Student: The target is a flavodoxin-like domain-containing protein from Burkholderiales: MKRILVVYYSRNGHTEFLAQQIAARCHADLERIEYRHKRQGVIGYLRSAAEAVLGLRPAIERMHRRPADYDLVIVGTPVWCWNVASPLRTWLQRHHGALANVAVFCTCAGSGQAKALDDLEDLCGHRALARLAMTERALGQCRRDPAFRHFLLELKRVRSVSVSLPPTQDRALA

The starting nanobody is: QVQLQESGGGLVQAGGSLRLSCAASGSVSSDDTMGWYRQAPGKQREFVAISTEGKNYYAGSVKGRFTISRDNAKNTVYLQMNSLEPEDTAVYYCNVNTEEGNYWGQGTQVTVSA

Folding the sequences together gives this model.
Amino acid sequence: MKRILVVYYSRNGHTEFLAQQIAARCHADLERIEYRHKRQGVIGYLRSAAEAVLGLRPAIERMHRRPADYDLVIVGTPVWCWNVASPLRTWLQRHHGALANVAVFCTCAGSGQAKALDDLEDLCGHRALARLAMTERALGQCRRDPAFRHFLLELKRVRSVSVSLPPTQDRALA
Amino acid sequence: QVQLQESGGGLVQAGGSLRLSCAASGSVSSDDTMGWYRQAPGKQREFVAISTEGKNYYAGSVKGRFTISRDNAKNTVYLQMNSLEPEDTAVYYCNVNTEEGNYWGQGTQVTVSA
């Protein structure tokens, strides 16, 4: 696995920090997804929450990295109302067919992580090679966190095996 | 335990340049992440640049204008800031993330006048 991309959305910096720590340890390229039309303030927050609950796909800014150029794409989201952040849903709807191998991560206040990671795998169309959920509290010492360390070890093992895992053929979208 | 000493901040005219330095003491390895964040008045602290294991990452707002570099022999990270804009005015913080913890400097003020 020669080239790794970390793609993420972050509203308040928590997912961004985790994405940076992962990218640094994996020597990956890093790209943030942005809303085309900003979601700032109280109204922006409420709109983002409604979009997440309803599974909407808001417009996003043009991206510069092509996922087809990478052997592994690591996808990250904050958990919003137990859901994947909507801008990431837009990106995955556009690009899931170009993903060879995936890993997934999320940040959460304390709940919804399992559903969000499952939803990420569904949107990617692949079982993830590694999965990570971290609470916002744990991010301050993420390098000591056993889940973070395990995630990096799983990624390291996959990178040293030069064989792509096949897509999950029996996994259908509901 | 890591201690950080920042220097190089100050007042500069728009279009000018500054170079920030941050020397780290204690147990810092080449695998550890060193970087820069900034906080403008009334705003949240934001990412500027990080360096680890030969890779550099930049915030979109500074890419092409700022350059992070690292001297592992001196445990020192630098931020060369070119083409400075008034919007770059902030307190700049050095950050070091190791297996033992996440450490912050006290900050250095950068002020860019029009």
């Amino acid at each position: 696995m020669k080239r790794i991309l970390v793609v993420y959305y972050s509203r308040n910096g928590h997912t961004e920090f985790l994405a940076q720590q992962i990218a640094a340890r994996c020597h990956a390229d890093l790209e943030r997804i942005e809303y085309r039309h900003k979601r700032q303030g109280v109204i922006g927050y409420l709109r983002s929450a409604a979009e997440a609950v309803l599974g909407l796909r808001p417009a996003i800014e043009r991206m510069h990295r092509r996922p087809a150029d990478y052997d592994l794409v690591i996808v990250g989201t904050p958990v919003w109302c137990w859901n994947v952040a909507s801008p990431l849903r837009t990106w995955l709807q556009r690009h899931h067919g170009a993903l060879a191998n995936v890993a997934v991560f999320c940040t959460c206040a304390g709940s919804g992580q399992a559903k969000a990671l499952d939803d990420l795998e569904d949107l990617c169309g692949h079982r993830a090679l590694a999965r990570l959920a971290m609470t916002e509290r744990a991010l301050g010492q993420c390098r000591r966190d056993p889940a973070f360390r395990h995630f990096l070890l799983e990624l390291k093992r996959v990178r040293s095996v030069s064989v792509s895992l096949p897509p999950t053929q029996d996994r259908a979208l509901a | 335990q890591v201690q950080l000493q920042e220097s190089g901040g100050g007042l500069v005219q728009a279009g000018g340049s500054l170079r920030l330095s941050c020397a780290a003491s204690g147990s810092v390895s080449s695998d550890d992440t060193m970087g820069w964040y900034r906080q403008a008045p009334g705003k949240q602290r934001e990412f500027v640049a990080i360096s680890t294991e030969g890779k550099n990452y930049y915030a979109g707002s500074v890419k092409g204008r700022f350059t992070i570099s690292r001297d592992n022999a001196k445990n020192t990270v630098y931020l060369q800031m070119n083409s400075l804009e008034p919007e770059d005015t902030a307190v700049y913080y050095c950050n070091v993330n190791t297996e033992e913890g996440n450490y912050w400097g006290q900050g250095t003020q950068v002020t860019v006048s029009a």

Where do they meet?

Tutor: At the target's helical stretch from Glu16 to Arg25, the adjoining His27 to Leu30, and Gly140 to Arg144. Numbering is sequential along each chain, not by antibody convention. All structures and outcomes here are computed, with none confirmed by experiment.

Student: Binder Gly101, in CDR3, has no steady target contact. Is Gly101 to Ala predicted to bind more strongly or more weakly than the start?

Tutor: More weakly, with no reliable pose. The contacts don't explain why.

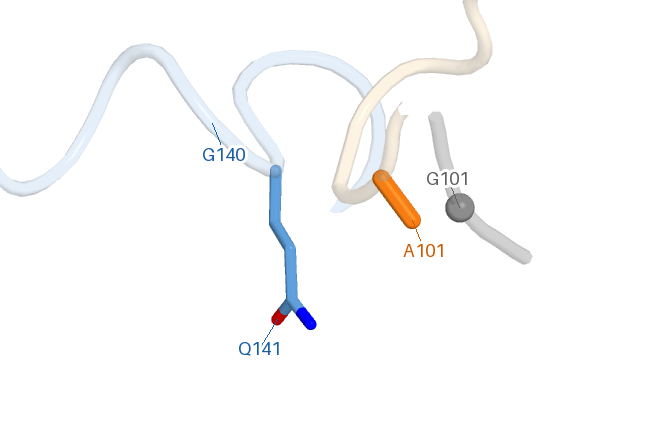
Gly101 to Ala near target Gly140 and Gln141, with the old side chain gray, the new orange and the target blue. The close-ups each come from a single predicted structure, whose polar contacts are dashed; the text counts only contacts that most of the models share.

Student: Asn97, in CDR3, rests against target Arg143 and makes a backbone hydrogen bond to it. How does Asn97 to Ala rank?

Tutor: The start is predicted to bind more strongly, and the mutant's placement is uncertain. Alanine keeps the backbone, so the side chain probably matters.

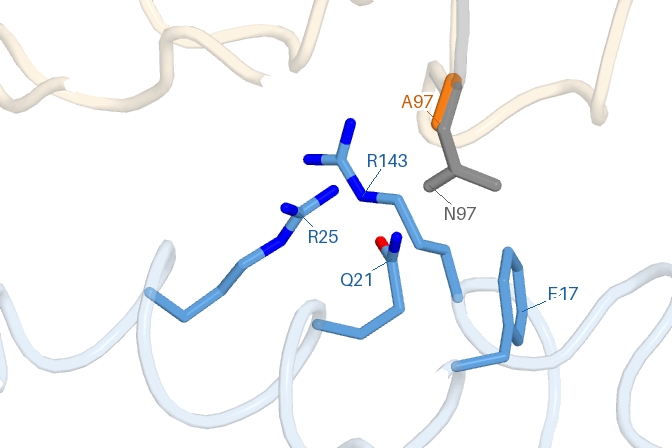
Asn97 to Ala near target Phe17 and Arg143.

Student: Ile50, in CDR2, grazes target Gln20. Could Ile50 to Val tighten the hold?

Tutor: No, the predicted hold is looser, with no clear pose. Even that light contact may need isoleucine's extra carbon.

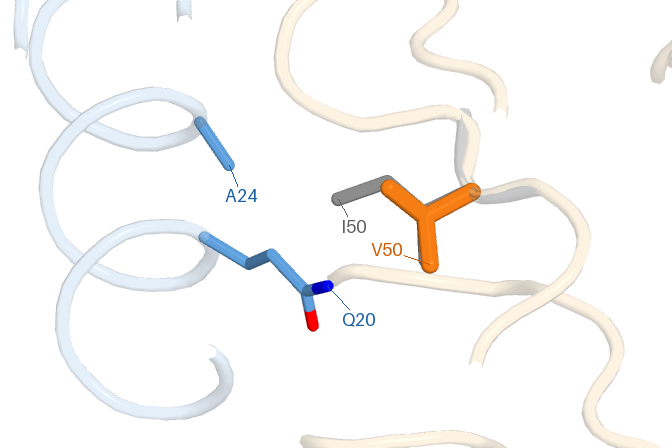
Ile50 to Val near target Gln20 and Ala24.

Student: Tyr57, in CDR2, hydrogen-bonds to the backbone of target Ala23 and Ala28 and lies against both, plus Asp29 and Leu30. Is Tyr57 to Phe stronger or weaker?

Tutor: Weaker in the prediction, and not reliably placed. Phenylalanine lacks only the hydroxyl, suggesting that those hydrogen bonds anchor the ring.

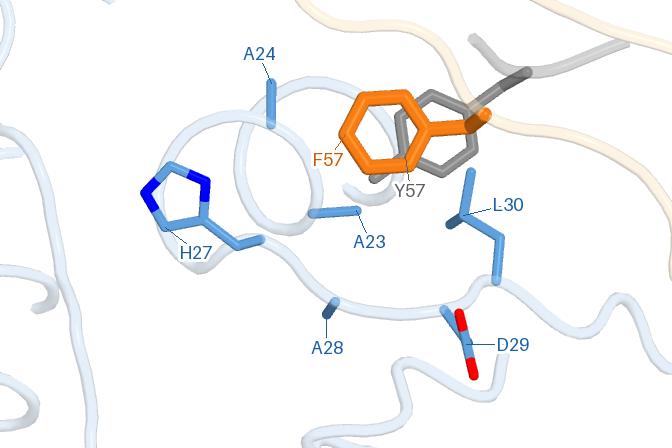
Tyr57 to Phe near target Ala23, Ala28 and Leu30.

Student: In CDR1, Asp31 brushes target Arg143 and Asp32 forms a salt bridge with it. How does Asp31 to Trp with Asp32 to Glu rank?

Tutor: The start leads in predicted binding, and the mutant finds no definite pose. Added bulk, lost charge or a longer acid could each be responsible.

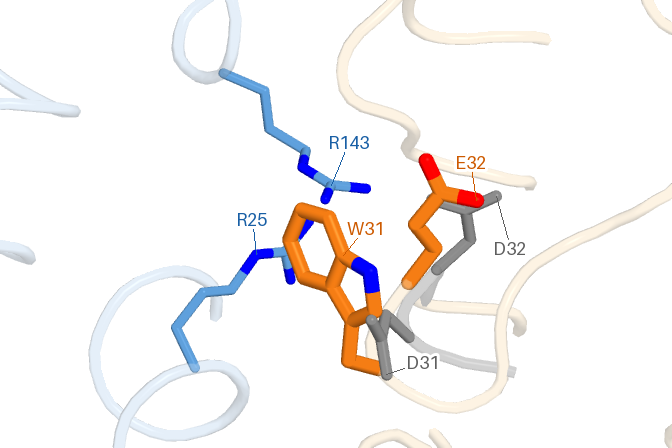
Asp31 to Trp and Asp32 to Glu near target Arg25 and Arg143.

Student: Could Tyr57 to Asp with Asn97 to Ser grip better? The originals contact the target's Ala23 region and Arg143, respectively.

Tutor: No, a looser grip is expected, with the pose unresolved. Both side chains shrink, and aspartate might repel target Asp29, but the effects can't be separated.

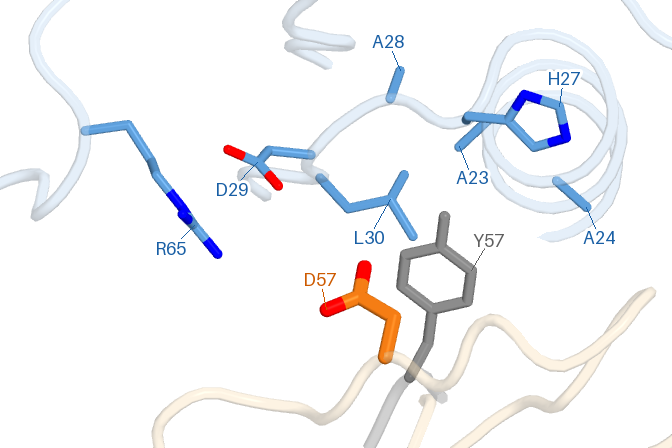
Tyr57 to Asp near target Ala23, Asp29 and Leu30.

Student: Glu99, in CDR3, has a salt bridge to target Arg143 and a backbone hydrogen bond to Arg144. Is Glu99 to Gln, with neighboring Asn97 to Phe, stronger or weaker?

Tutor: Predicted weaker, without a trustworthy pose. The ring may crowd the Arg143 contact, though the charge loss is a confounder.

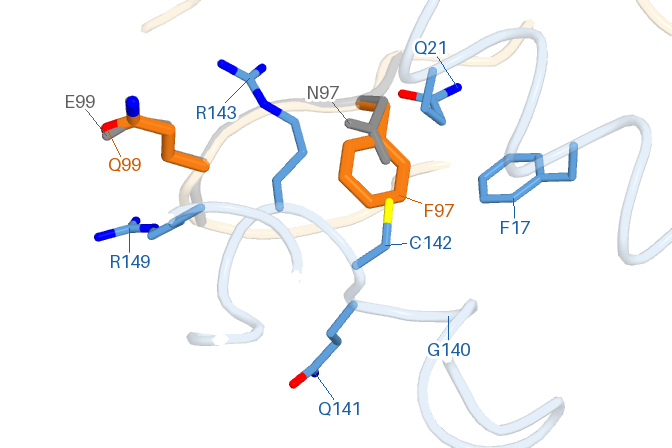
Asn97 to Phe and Glu99 to Gln near target Phe17 and Arg143.

Student: Glu100, like Glu99, makes a backbone hydrogen bond to target Arg144. How does Glu99 to Leu with Glu100 to Asp rank?

Tutor: The mutant appears far stronger in the prediction and becomes the best design so far. Leu99 lies against both arginines and keeps the backbone bond, while Asp100 forms a salt bridge with Arg144. The pose shifts: binder Asp31 gains a backbone hydrogen bond to Arg143, and binder Tyr37 loses its bond to Gln20. Plausibly leucine covers the arginines' hydrocarbon stems while aspartate meets a charged tip, but neither earns the credit alone.

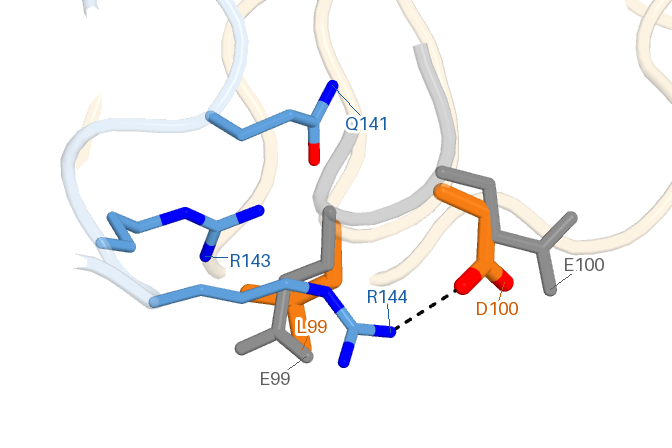
Glu99 to Leu and Glu100 to Asp near target Arg143 and Arg144.

Student: With those carried forward, Thr52 in CDR2 skims the target helix around Ala24, and Tyr57 hydrogen-bonds to the backbone of Ala23 and Ala24. Could Thr52 to Ser with Tyr57 to Val tighten the hold?

Tutor: No, the modelled hold is far looser. Ser52 still only skims, and Val57 touches Ala23, Ala24 and Leu30 without hydrogen bonds. The pose moves, and CDR3 loses bonds to target Gly140 and Arg144. The missing tyrosine hydroxyl is a likely contributor.

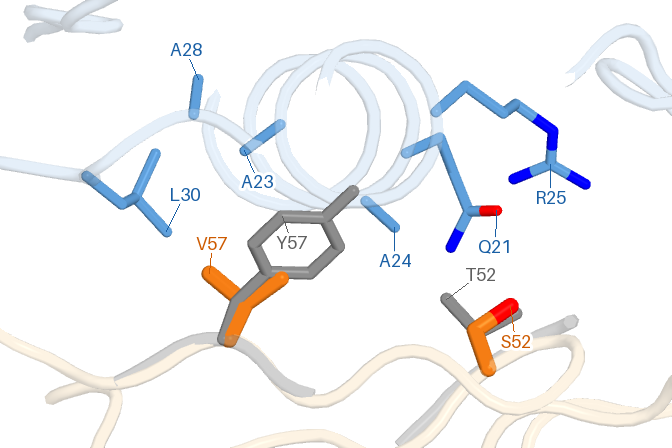
Thr52 to Ser and Tyr57 to Val near target Ala23, Ala24 and Leu30.

Student: Thr98, in CDR3, lightly touches target Gly140, Gln141 and Arg143. Is Thr98 to Asn stronger or weaker?

Tutor: Far weaker by prediction, with no settled pose. Such faint contacts don't explain it; perhaps branched threonine shapes the loop.

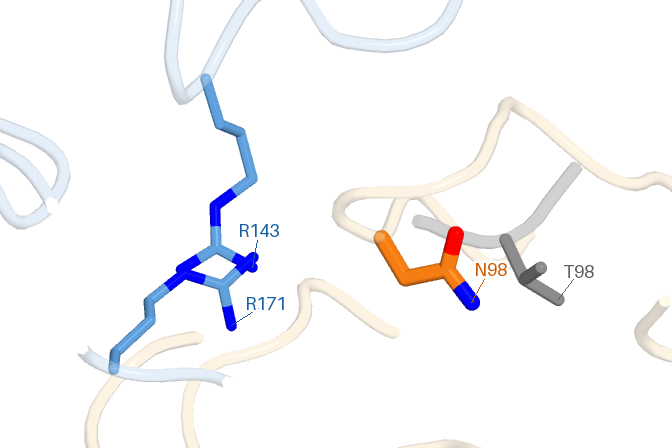
Thr98 to Asn near target Arg143.

Student: Asp31 has its backbone bond to target Arg143, while Glu53, in CDR2, leans on Ala24 and Arg25 and forms a salt bridge with the latter. How does Asp31 to Asn with Glu53 to Ser rank?

Tutor: The best design so far is predicted to bind far more strongly, and the mutant's position is unclear. Removing both acids probably weakens attraction to these arginines.

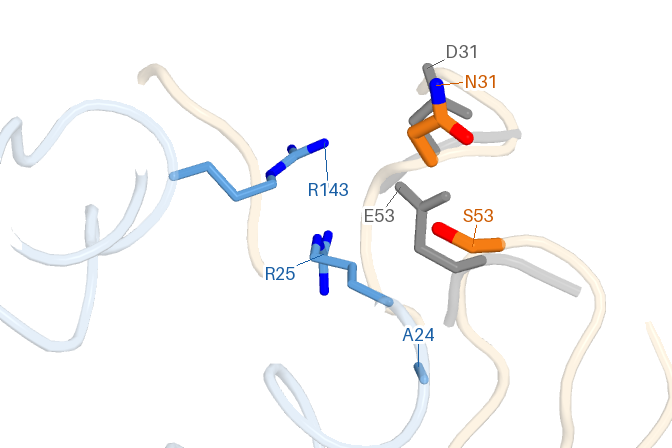
Asp31 to Asn and Glu53 to Ser near target Arg25 and Arg143.

Student: Gly54, in CDR2, makes no consistent target contact. Could Gly54 to Tyr tighten the hold?

Tutor: Yes, the predicted hold is tighter, making this the best design so far. Tyr54 settles against target Ala24, His27 and Ala28 and hydrogen-bonds to the His27 backbone. Binder Lys55 trades contact with Ala24 and His27 for a salt bridge to Asp29, though it nears the like-charged Arg65. The ring seems to cover surface that glycine couldn't reach.

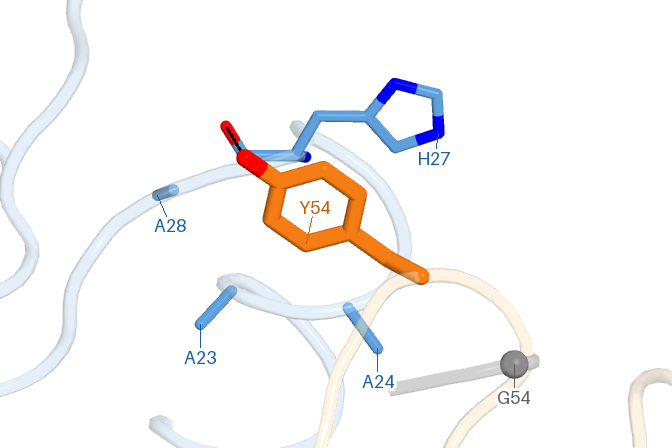
Gly54 to Tyr near target Ala24, His27 and Ala28.

Student: Starting from that design, is Tyr54 to Leu with Leu99 to Trp stronger or weaker? Leu99 sits against target Arg143 and bonds to Arg144 through its backbone.

Tutor: Far weaker as modelled, with no dependable pose. Leucine can't reproduce tyrosine's hydrogen bond, and tryptophan may be too large; either could be responsible.

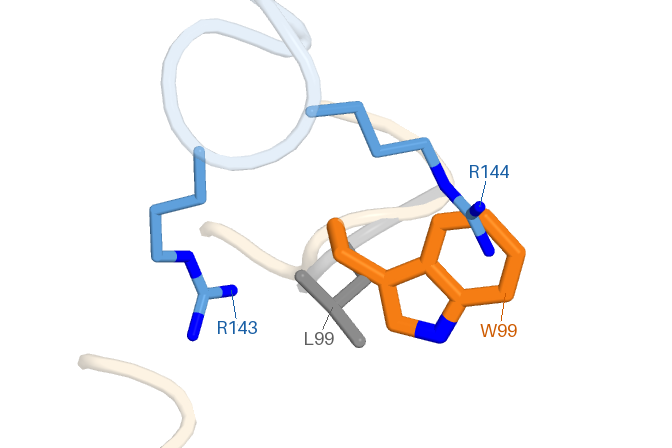
Leu99 to Trp near target Arg143 and Arg144.

Student: Gly101 now grazes target Gly140 and Gln141. How does Gly101 to Ala rank here?

Tutor: The two look equivalent in predicted binding, so glycine stays. Ala101 just brushes Gly140. Since this mutation hurt the start, its effect apparently depends on the surrounding design.

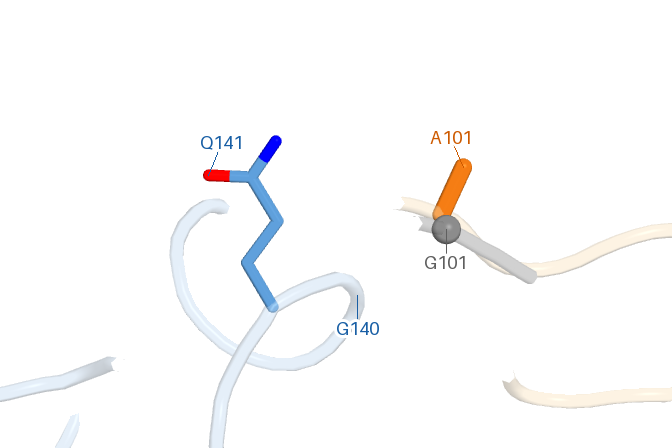
Gly101 to Ala near target Gly140 and Gln141.

Student: Asn97 now touches target Phe17 and hydrogen-bonds to the Gly140 backbone, keeping its own backbone bond to Arg143. Could Asn97 to Asp hold more tightly?

Tutor: No, a far looser hold is predicted, and the pose is uncertain. Aspartate is similar in size but can't donate a side-chain hydrogen bond, so this spot probably wants a compact, neutral donor.

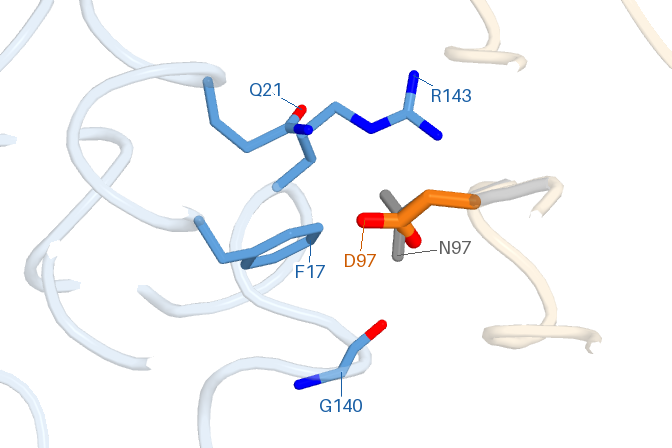
Asn97 to Asp near target Phe17, Gly140 and Arg143.

Student: Tyr57 bonds to the backbone of target Ala23 and Ala28 and rests on Ala23 and Leu30. Is Tyr57 to Arg stronger or weaker?

Tutor: Predicted far weaker, with no convincing placement. Arginine can donate hydrogen bonds, but presumably can't replace a rigid ring holding a hydroxyl in place.

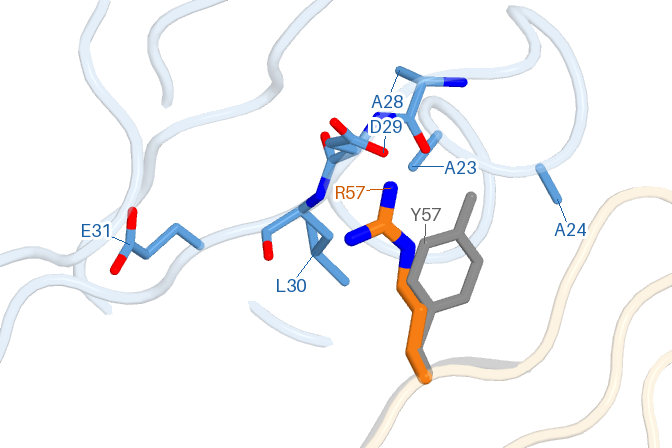
Tyr57 to Arg near target Ala23, Ala28 and Asp29.

Student: Ile50 now presses on target Gln20, and Asn97 sits by Phe17, Gly140 and Arg143. How does Ile50 to Thr with Asn97 to Arg rank?

Tutor: The best design so far is expected to bind far more strongly, and the mutant lacks a credible pose. Threonine offers less nonpolar surface, and arginine brings bulk and like charge beside Arg143; both may contribute.

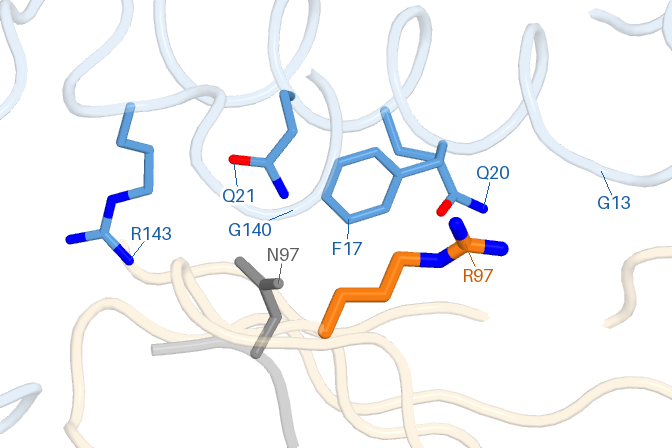
Asn97 to Arg near target Phe17, Gly140 and Arg143.

Student: Which design is best overall?

Tutor: The one carrying Gly54 to Tyr, Glu99 to Leu and Glu100 to Asp, confidently placed and predicted to bind far better than the start: QVQLQESGGGLVQAGGSLRLSCAASGSVSSDDTMGWYRQAPGKQREFVAISTEYKNYYAGSVKGRFTISRDNAKNTVYLQMNSLEPEDTAVYYCNVNTLDGNYWGQGTQVTVSA

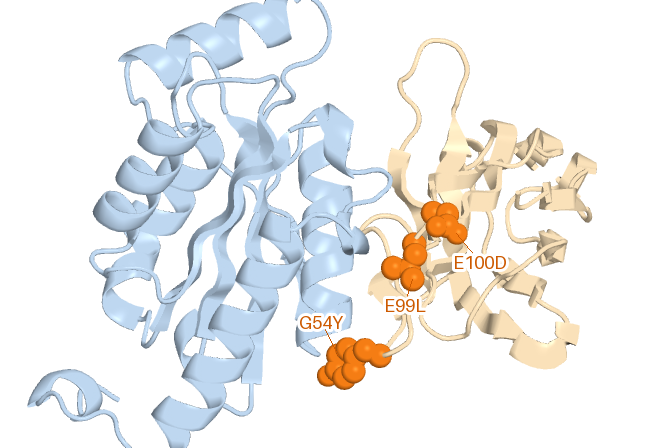
The final complex, target pale blue and binder pale orange, with the changed side chains as orange spheres.

Student: What does this target want from a binder?

Tutor: Along the target's Ala23 to Leu30, the predictions favor tyrosines at binder positions 54 and 57, pairing ring contact with hydrogen bonds to the backbone. They also favor Ile50 against Gln20.

At target Arg143 and Arg144, they favor leucine at binder position 99 together with aspartate at 100, alongside Asn97 and Thr98, with backbone hydrogen bonds tying this loop down. Binder Asp31 and Asp32 supply negative charge for target Arg25 and Arg143.

They argue against replacing Tyr57 or Asn97, shortening Ile50, putting asparagine at 98, or removing the acids at 31 and 53 together. Charge matching alone isn't enough: aspartate at 97 fares badly even beside an arginine.